# A Minibinder at the Surface of a Bacterial Cupin

The target, a bacterial cupin type-2 domain-containing protein: MSVPDSFEPHLRGKTLAPPGSDLVLAEWEADGSPDGSLVYQAPLHRHGDDEAWYVLEGTLAVRIGDEEVEVPAGGAAIVPGGLAHTFWNPRAEPARYLLVMGAKTNALINAIHAAADQSPEAMRLLFERHDAELLE

The starting minibinder, 88 residues long: SPPEEVEVKIWFEKEKAEKEAKDIIKQIRKQGIEIVKAELDKKKGLLTLIVLAPEGQEVKVVIDNIAYKYLIRRDGDKLVSQFIYPYV

Predicted complex (target, then binder):
């Protein structure tokens, strides 16, 4: 008996990305910042797919265009495609969240993780190849 | 698994090479990770480290206020470092 590609009973630390799905789910964690320093979980960027966070534990801060919001546990934020964004953990304790993203964005993440050349120039090209843009 | 020597390659903007390399080394030592050897290529903006780490070790650094993470994993008969940064 096979488990369907569409099902994951324990998503923590994993990505659920069935072939042919426009949606991808992942459950990940952002380390806290004990000294309060600002540490981004991603460079400022944009891509055509929508992206969303649902916060399971702790707090995330999200930049959406020129606006910043803090999202507590039980809260959510959506970045419509094309808007500049990044996110970080504004607290000392870790944050755990559900990430909802598009298949193209997941393909970019996989390509980043597989890249041998991780220079800033190579990363900019990789983003461009996946209909994305590094902004800072 | 027991710690082994593992090569970790960390890239950054070349204009800041010496300052970035020193800061990265300090951060890695703060994680309790022993650095056996370090080589800086200023022209590429590349710091190549040999660290002692077990399989499953995460190596975390902050460069220009962005979090980067490398996972130490088994590849055949040796441990390698896999770049797993960033979430987008």

The site had three parts. Along the target loop around Tyr40, binder Asn65 and Ala67 made backbone hydrogen bonds, while binder Lys60 formed a salt bridge with target Asp31. Binder Trp11, Glu13 and Phe83 met the target's helices and loop between Ile112 and Arg124. The binder's tail, residues 84 to 88, reached a pocket lined by target Trp28, His45, Phe87, Ile109 and Phe127.

All structures, and every judgement of whether a change strengthened, weakened or preserved binding, came from computation rather than measurement. Each candidate was made from the best design so far, the incumbent, and compared with it.

## The tail and the first strand

Following K60Y+I84N+V88D, the binder was predicted to hold the target less tightly. Tyr60 lost the salt bridge to target Asp31, while Asn84 still lay against target His113. Val88 had nestled among target His45, Thr105, Ile109 and Phe127, but Asp88 rested on His113 instead. A carboxylate probably suited that largely nonpolar pocket poorly, though the lost bridge may also have mattered.

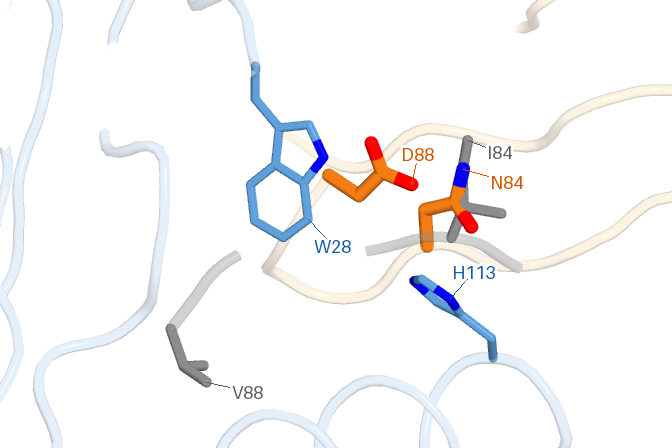
V88D and I84N near target Trp28 and His113, with the old binder laid onto the new pose, old side chains gray, new ones orange and target residues blue. Throughout, dashed lines are the polar contacts of just the one model drawn; only those that persist from model to model count as bonds in the text.

Introducing K9Y+F12W+K14R lowered predicted binding. Before and after, binder positions 9 and 12 only grazed target Gln118 and Pro120, respectively, and position 14 made no lasting contact. The contacts did not explain the loss.

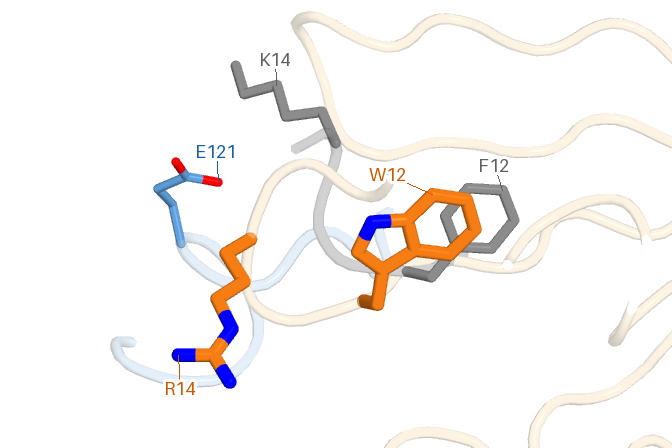
F12W and K14R, shown with target Glu121.

Computed binding after K9T+W11H+F83Q was about unchanged, so the starting design remained the incumbent. His11 traded packing on target Ser119 for a hydrogen bond to the Ala116 backbone. Gln83 hydrogen-bonded to target Gln118 and leaned on His113 in place of Ile112, while Thr9 stayed clear. New polar contacts may have offset the losses, which included binder Glu13's salt bridge to target Arg124.

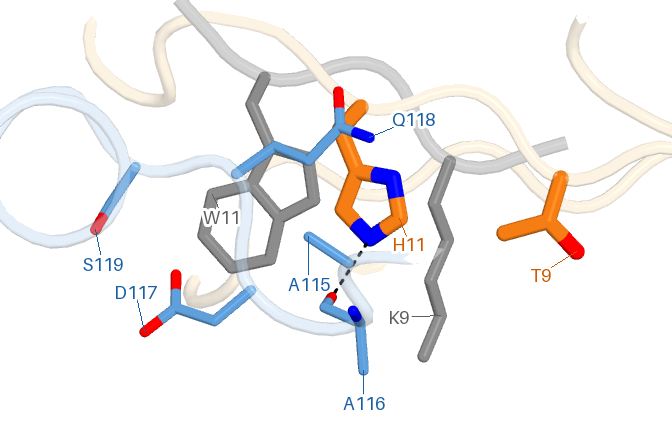
W11H and K9T beside target Ala115 through Ser119.

## The pocket entrance and the charged rim

Following I24V+F83T+P86F, the binder was expected to bind more tightly, and this candidate became the incumbent. Thr83 gave up packing on target Ile112 but hydrogen-bonded to Gln118. Where Pro86 had touched target Ala42, Phe86 met target Trp28. Position 24 stayed away from the interface. The hydrogen bond and the aromatic contact were both plausible contributors, but neither was tested alone.

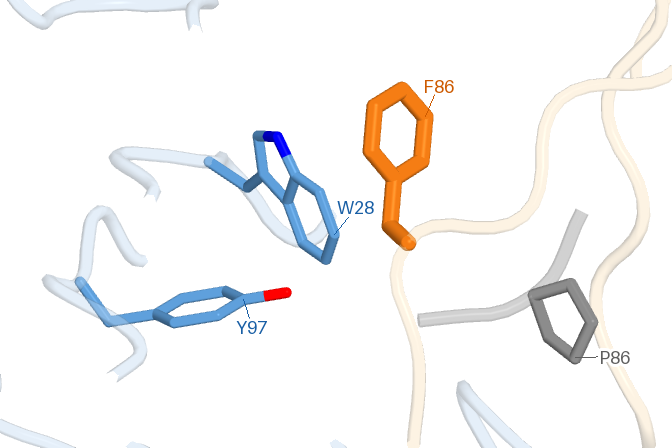
P86F with target Trp28 and Tyr97, the old binder superimposed on the new pose.

Introducing F12P+K60M sharply lowered predicted binding. The complex could not be modelled reliably, so the new contacts were unknown. Methionine could not supply the charge with which Lys60 had paired with target Asp31. Phe12 had scarcely met the target, but proline, lacking a backbone amide hydrogen, may have disrupted the binder's first strand.

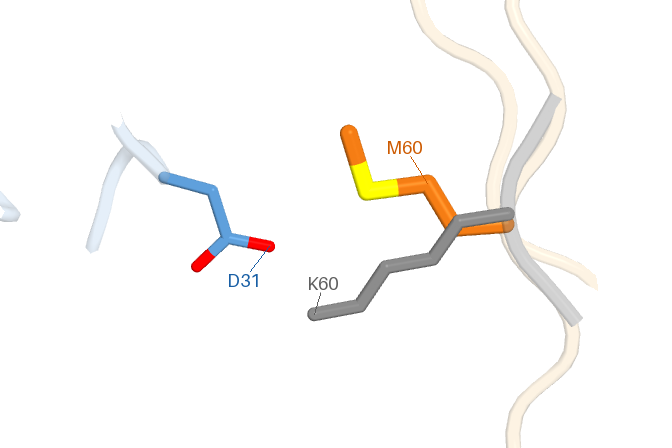
K60M and target Asp31.

Modelled binding after E13K+I66K+T83R was reduced. Lys13 lost the salt bridge to target Arg124 and most of the contact with Pro120. Lys66 stayed on target Pro43 and added a bridge to Glu136, while Arg83 kept the hydrogen bond to target Gln118. Reversing the charge near Arg124 may have cost more than the new pairing returned.

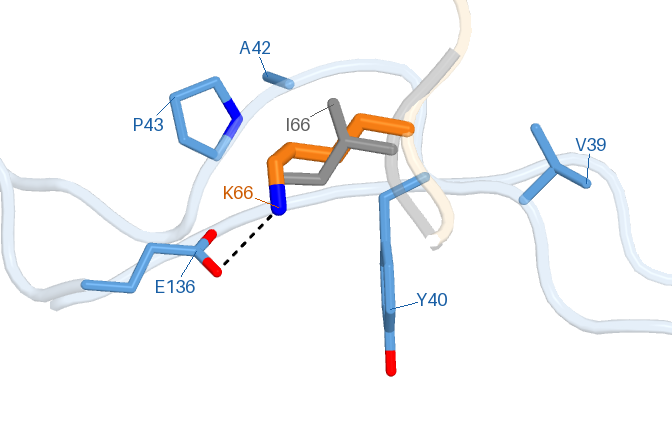
I66K among target Val39, Tyr40, Ala42, Pro43 and Glu136.

Following A67L+V88Y, the binder was predicted to bind about as tightly as the incumbent, which kept its place. Leu67 preserved the hydrogen bond to target Tyr40, a link between backbones that needed no particular side chain. Val88, by then against target Glu51, Thr105 and Ile109 with a backbone bond to His85, gave way to a tyrosine on target Trp28 and His113. That packing and new hydrogen bonds from binder Asn65 and Gln82 perhaps compensated.

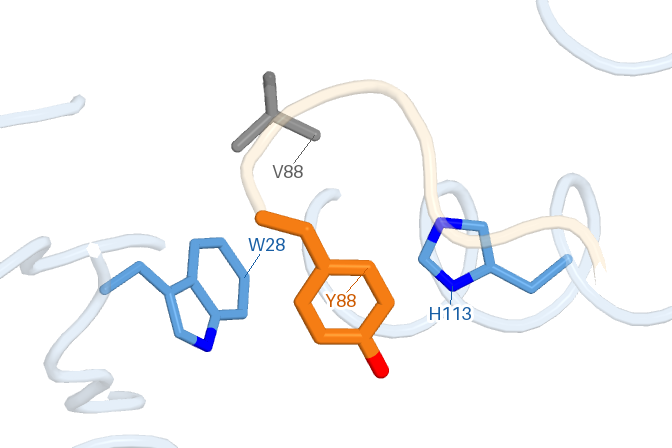
V88Y with target Trp28 and His113, the old binder overlaid on the new pose.

Introducing E13K+T83R+Y87W weakened computed binding. Trp87 retained the tyrosine's packing partners, added target His45 and hydrogen-bonded to the Gln41 backbone. Arg83 gained a backbone bond to target His113. Yet Lys13 again forfeited the bridge to target Arg124, suggesting that extra tail contacts did not outweigh unfavorable charge at the rim.

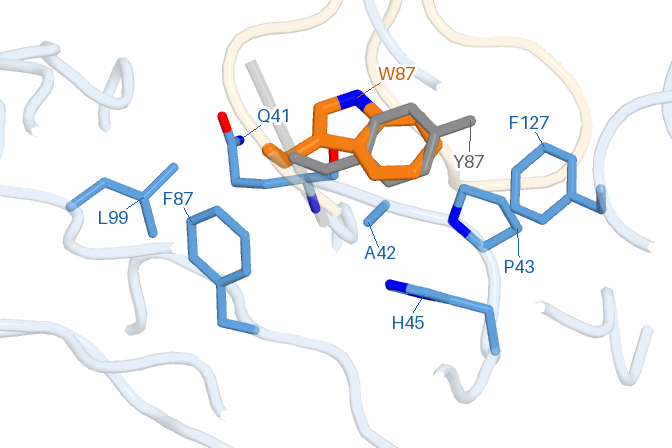
Y87W amid target Gln41, Ala42, Pro43, His45, Phe87, Leu99 and Phe127.

Binding after E13Y+T83K was predicted to fall. Tyr13 still rested on target Pro120 but offered Arg124 no opposite charge. Lys83 lost the threonine's contacts with target Gln118 and made a backbone bond to His113. Either lost interaction could have been responsible.

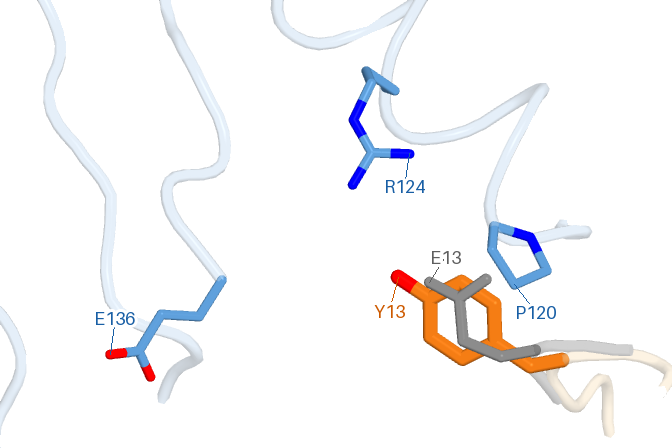
E13Y near target Pro120, Arg124 and Glu136.

## The pocket lining and the fifth strand

Following Y85G+Y87P, the binder was predicted to grip the target more tightly, and both changes passed into a new incumbent. Gly85 shed the packing on target Ile112 but kept the backbone bond to His113. Pro87 lay against target Trp28, Gln41 and Phe87, while binder Phe86 now sat among target Pro43, Ile112, Met123 and Phe127, partly where the tyrosines had been. A flexible glycine and a rigid proline may together have shaped the tail to seat that ring.

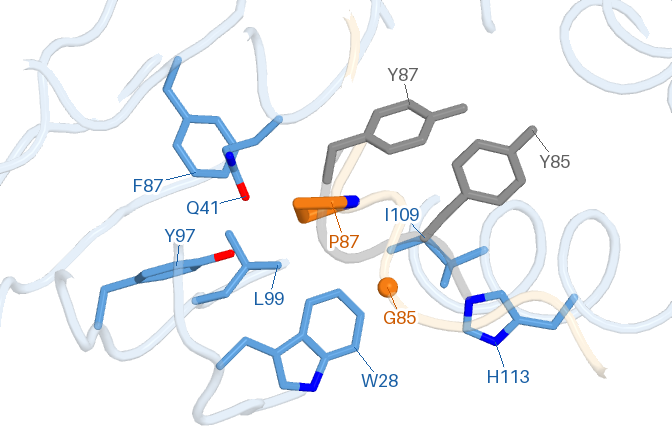
Y87P and Y85G with target Trp28, Gln41, Phe87, Tyr97, Leu99, Ile109 and His113.

Introducing I66W+F86S lowered modelled binding. Trp66 kept the contacts with target Ala42 and Pro43 and added Tyr40. Ser86 left the phenylalanine's hydrophobic patch for target Trp28 and Phe87, and binder Pro87 shifted toward target Ile109 and Ile112. A small polar side chain was probably a poor substitute for the ring.

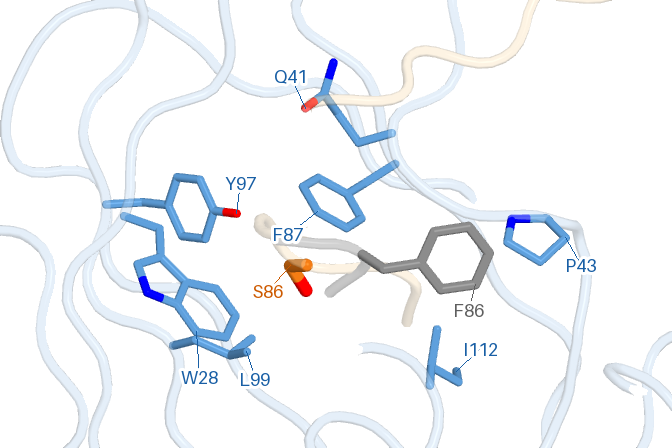
F86S with target Trp28, Gln41, Pro43, Phe87, Tyr97, Leu99 and Ile112.

Predicted binding after F12R+K69I was greatly reduced. Arg12, like phenylalanine, only brushed target Pro120, and Ile69 lost the lysine's faint contact with target Glu29 and Asp31. Binder Ile66, Thr83 and Phe86 each lost some packing. Weaker electrostatic attraction or a disturbed binder fold was possible, but the contacts at the changed positions hardly explained so large a drop.

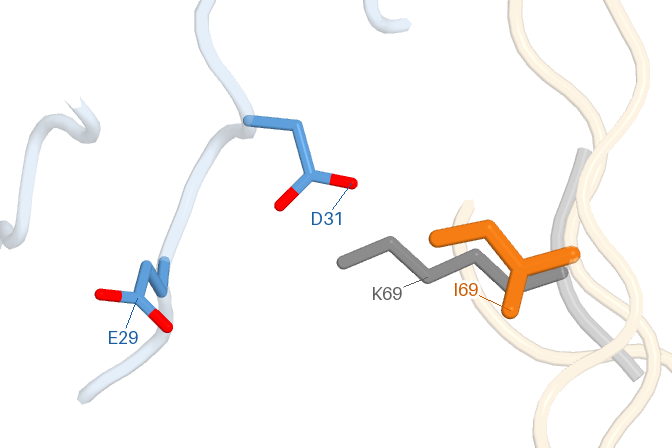
K69I beside target Glu29 and Asp31.

## The helical flank and the tail

Following W11S+E13F+P87V, the binder was expected to bind far less tightly. Trp11 had covered target Asp117, Gln118 and Ser119, whereas Ser11 reached only the last. Phe13 stayed on target Pro120 without the Arg124 bridge. Val87 exchanged target Trp28 and Gln41 for Leu99, and binder Phe86 slipped off target Met123 and Phe127. Loosening two regions at once may explain the size of the loss.

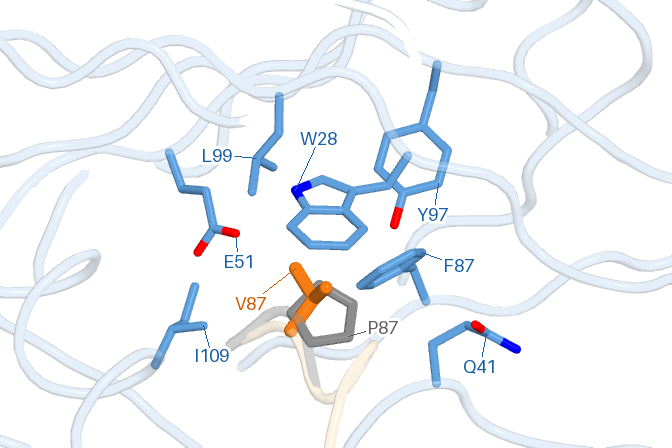
P87V among target Trp28, Gln41, Glu51, Phe87, Tyr97, Leu99 and Ile109.

Introducing W11Y+E13L+F86V reduced predicted binding. Tyr11 preserved the tryptophan's packing and added a hydrogen bond to the backbone of target Ala116. The other changes seemed likelier causes: Leu13 could not pair with target Arg124, and Val86 retained only target Ile112 from the phenylalanine's patch.

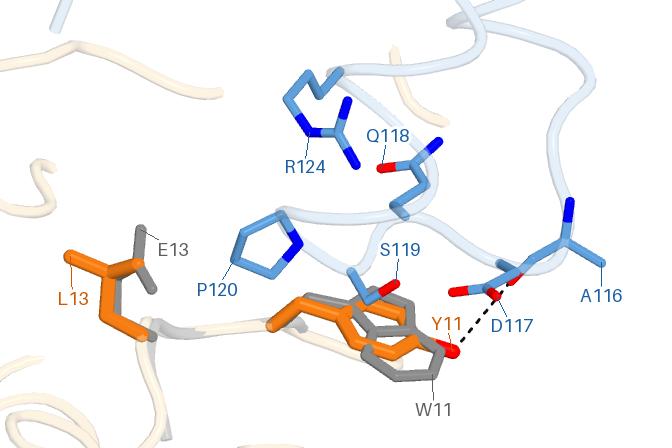
W11Y and E13L along target Ala116 through Pro120 and Arg124.

Computed binding after I84R+V88E fell steeply. Position 84 remained marginal to the interface. Val88 had fitted against target His45, Leu108, Ile109 and Phe127, its backbone bonded to His45 and His47, but Glu88 lay only on target Trp28. Binder Phe86 and Pro87 also lost contacts. As with aspartate, an acidic side chain appeared to dislodge the tail's tip, although position 84 changed on both occasions.

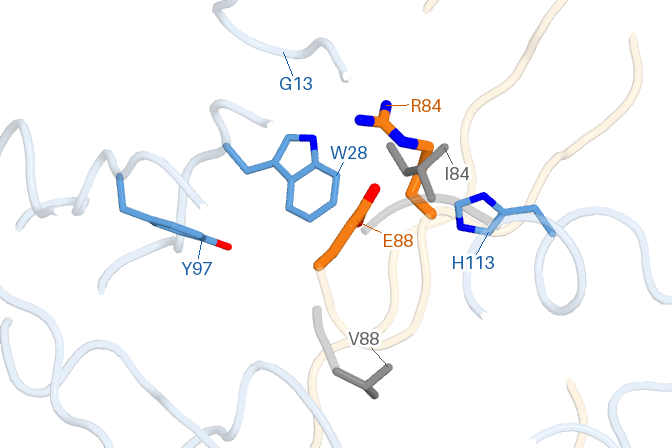
V88E and I84R with target Gly13, Trp28, Tyr97 and His113, the old binder laid onto the new pose.

Following W11T+T83L+F86I, the binder was predicted to bind much more weakly. Thr11 lost target Asp117, and Leu83 lost both the hydrogen bond to target Gln118 and the packing on His113. Ile86 merely skimmed the pocket, suggesting that hydrophobicity without the reach of a flat ring was insufficient, though all three changes could have contributed.

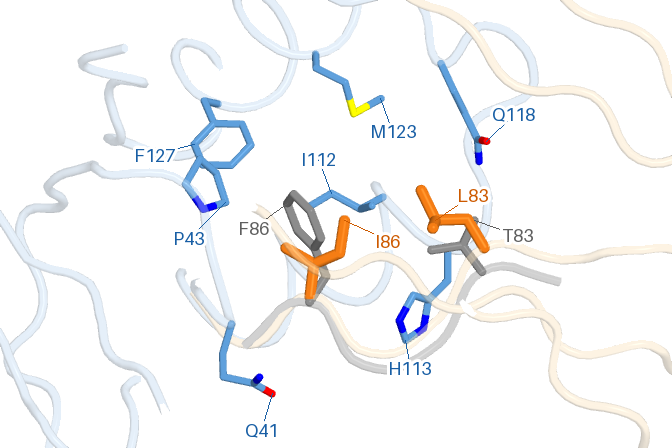
F86I and T83L with target Gln41, Pro43, Ile112, His113, Gln118, Met123 and Phe127.

## The interface as a whole

The best design carried I24V+F83T+Y85G+P86F+Y87P. It was predicted to bind far better than the start, and its interface was modelled with confidence.

Its sequence: SPPEEVEVKIWFEKEKAEKEAKDVIKQIRKQGIEIVKAELDKKKGLLTLIVLAPEGQEVKVVIDNIAYKYLIRRDGDKLVSQTIGFPV

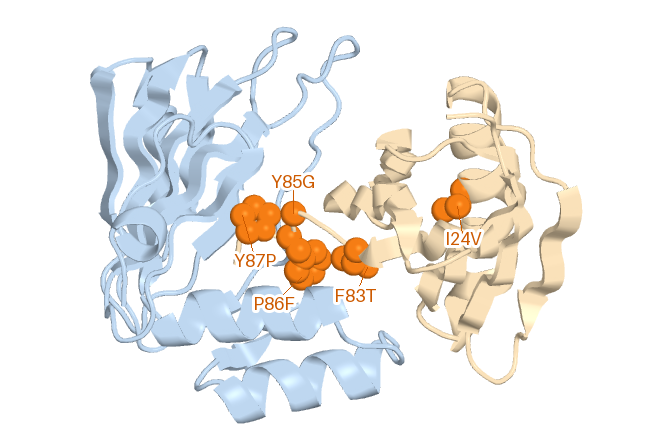
The final complex, with the target pale blue, the binder pale orange and side chains that differ from the start as orange spheres.

Because changes always came in groups, the preferences at single positions remained inferences. In the pocket, the predictions favored a compact, nonpolar binder tail: flexible Gly85, aromatic Phe86 against target Pro43, Ile112, Met123 and Phe127, Pro87 against target Trp28, and an uncharged residue such as valine at 88. Along the target loop, they favored backbone pairing of binder Asn65 and Ala67 with target Tyr40, supported by nonpolar binder Val62 and Ile66 and by Lys60 opposite target Asp31. On the helical flank, they favored a ring at binder position 11, a neutral hydrogen-bonding residue at 83 for target Gln118, and Glu13 opposite target Arg124, although one candidate lost that bridge without a net penalty.

The predictions weighed against candidates with an acid at binder position 88, serine or a branched aliphatic residue at 86, a positive charge at 83, or any tested replacement of Glu13 or Lys60. They also favored leaving binder Phe12 alone: it hardly touched the target, yet every candidate that changed it fared worse.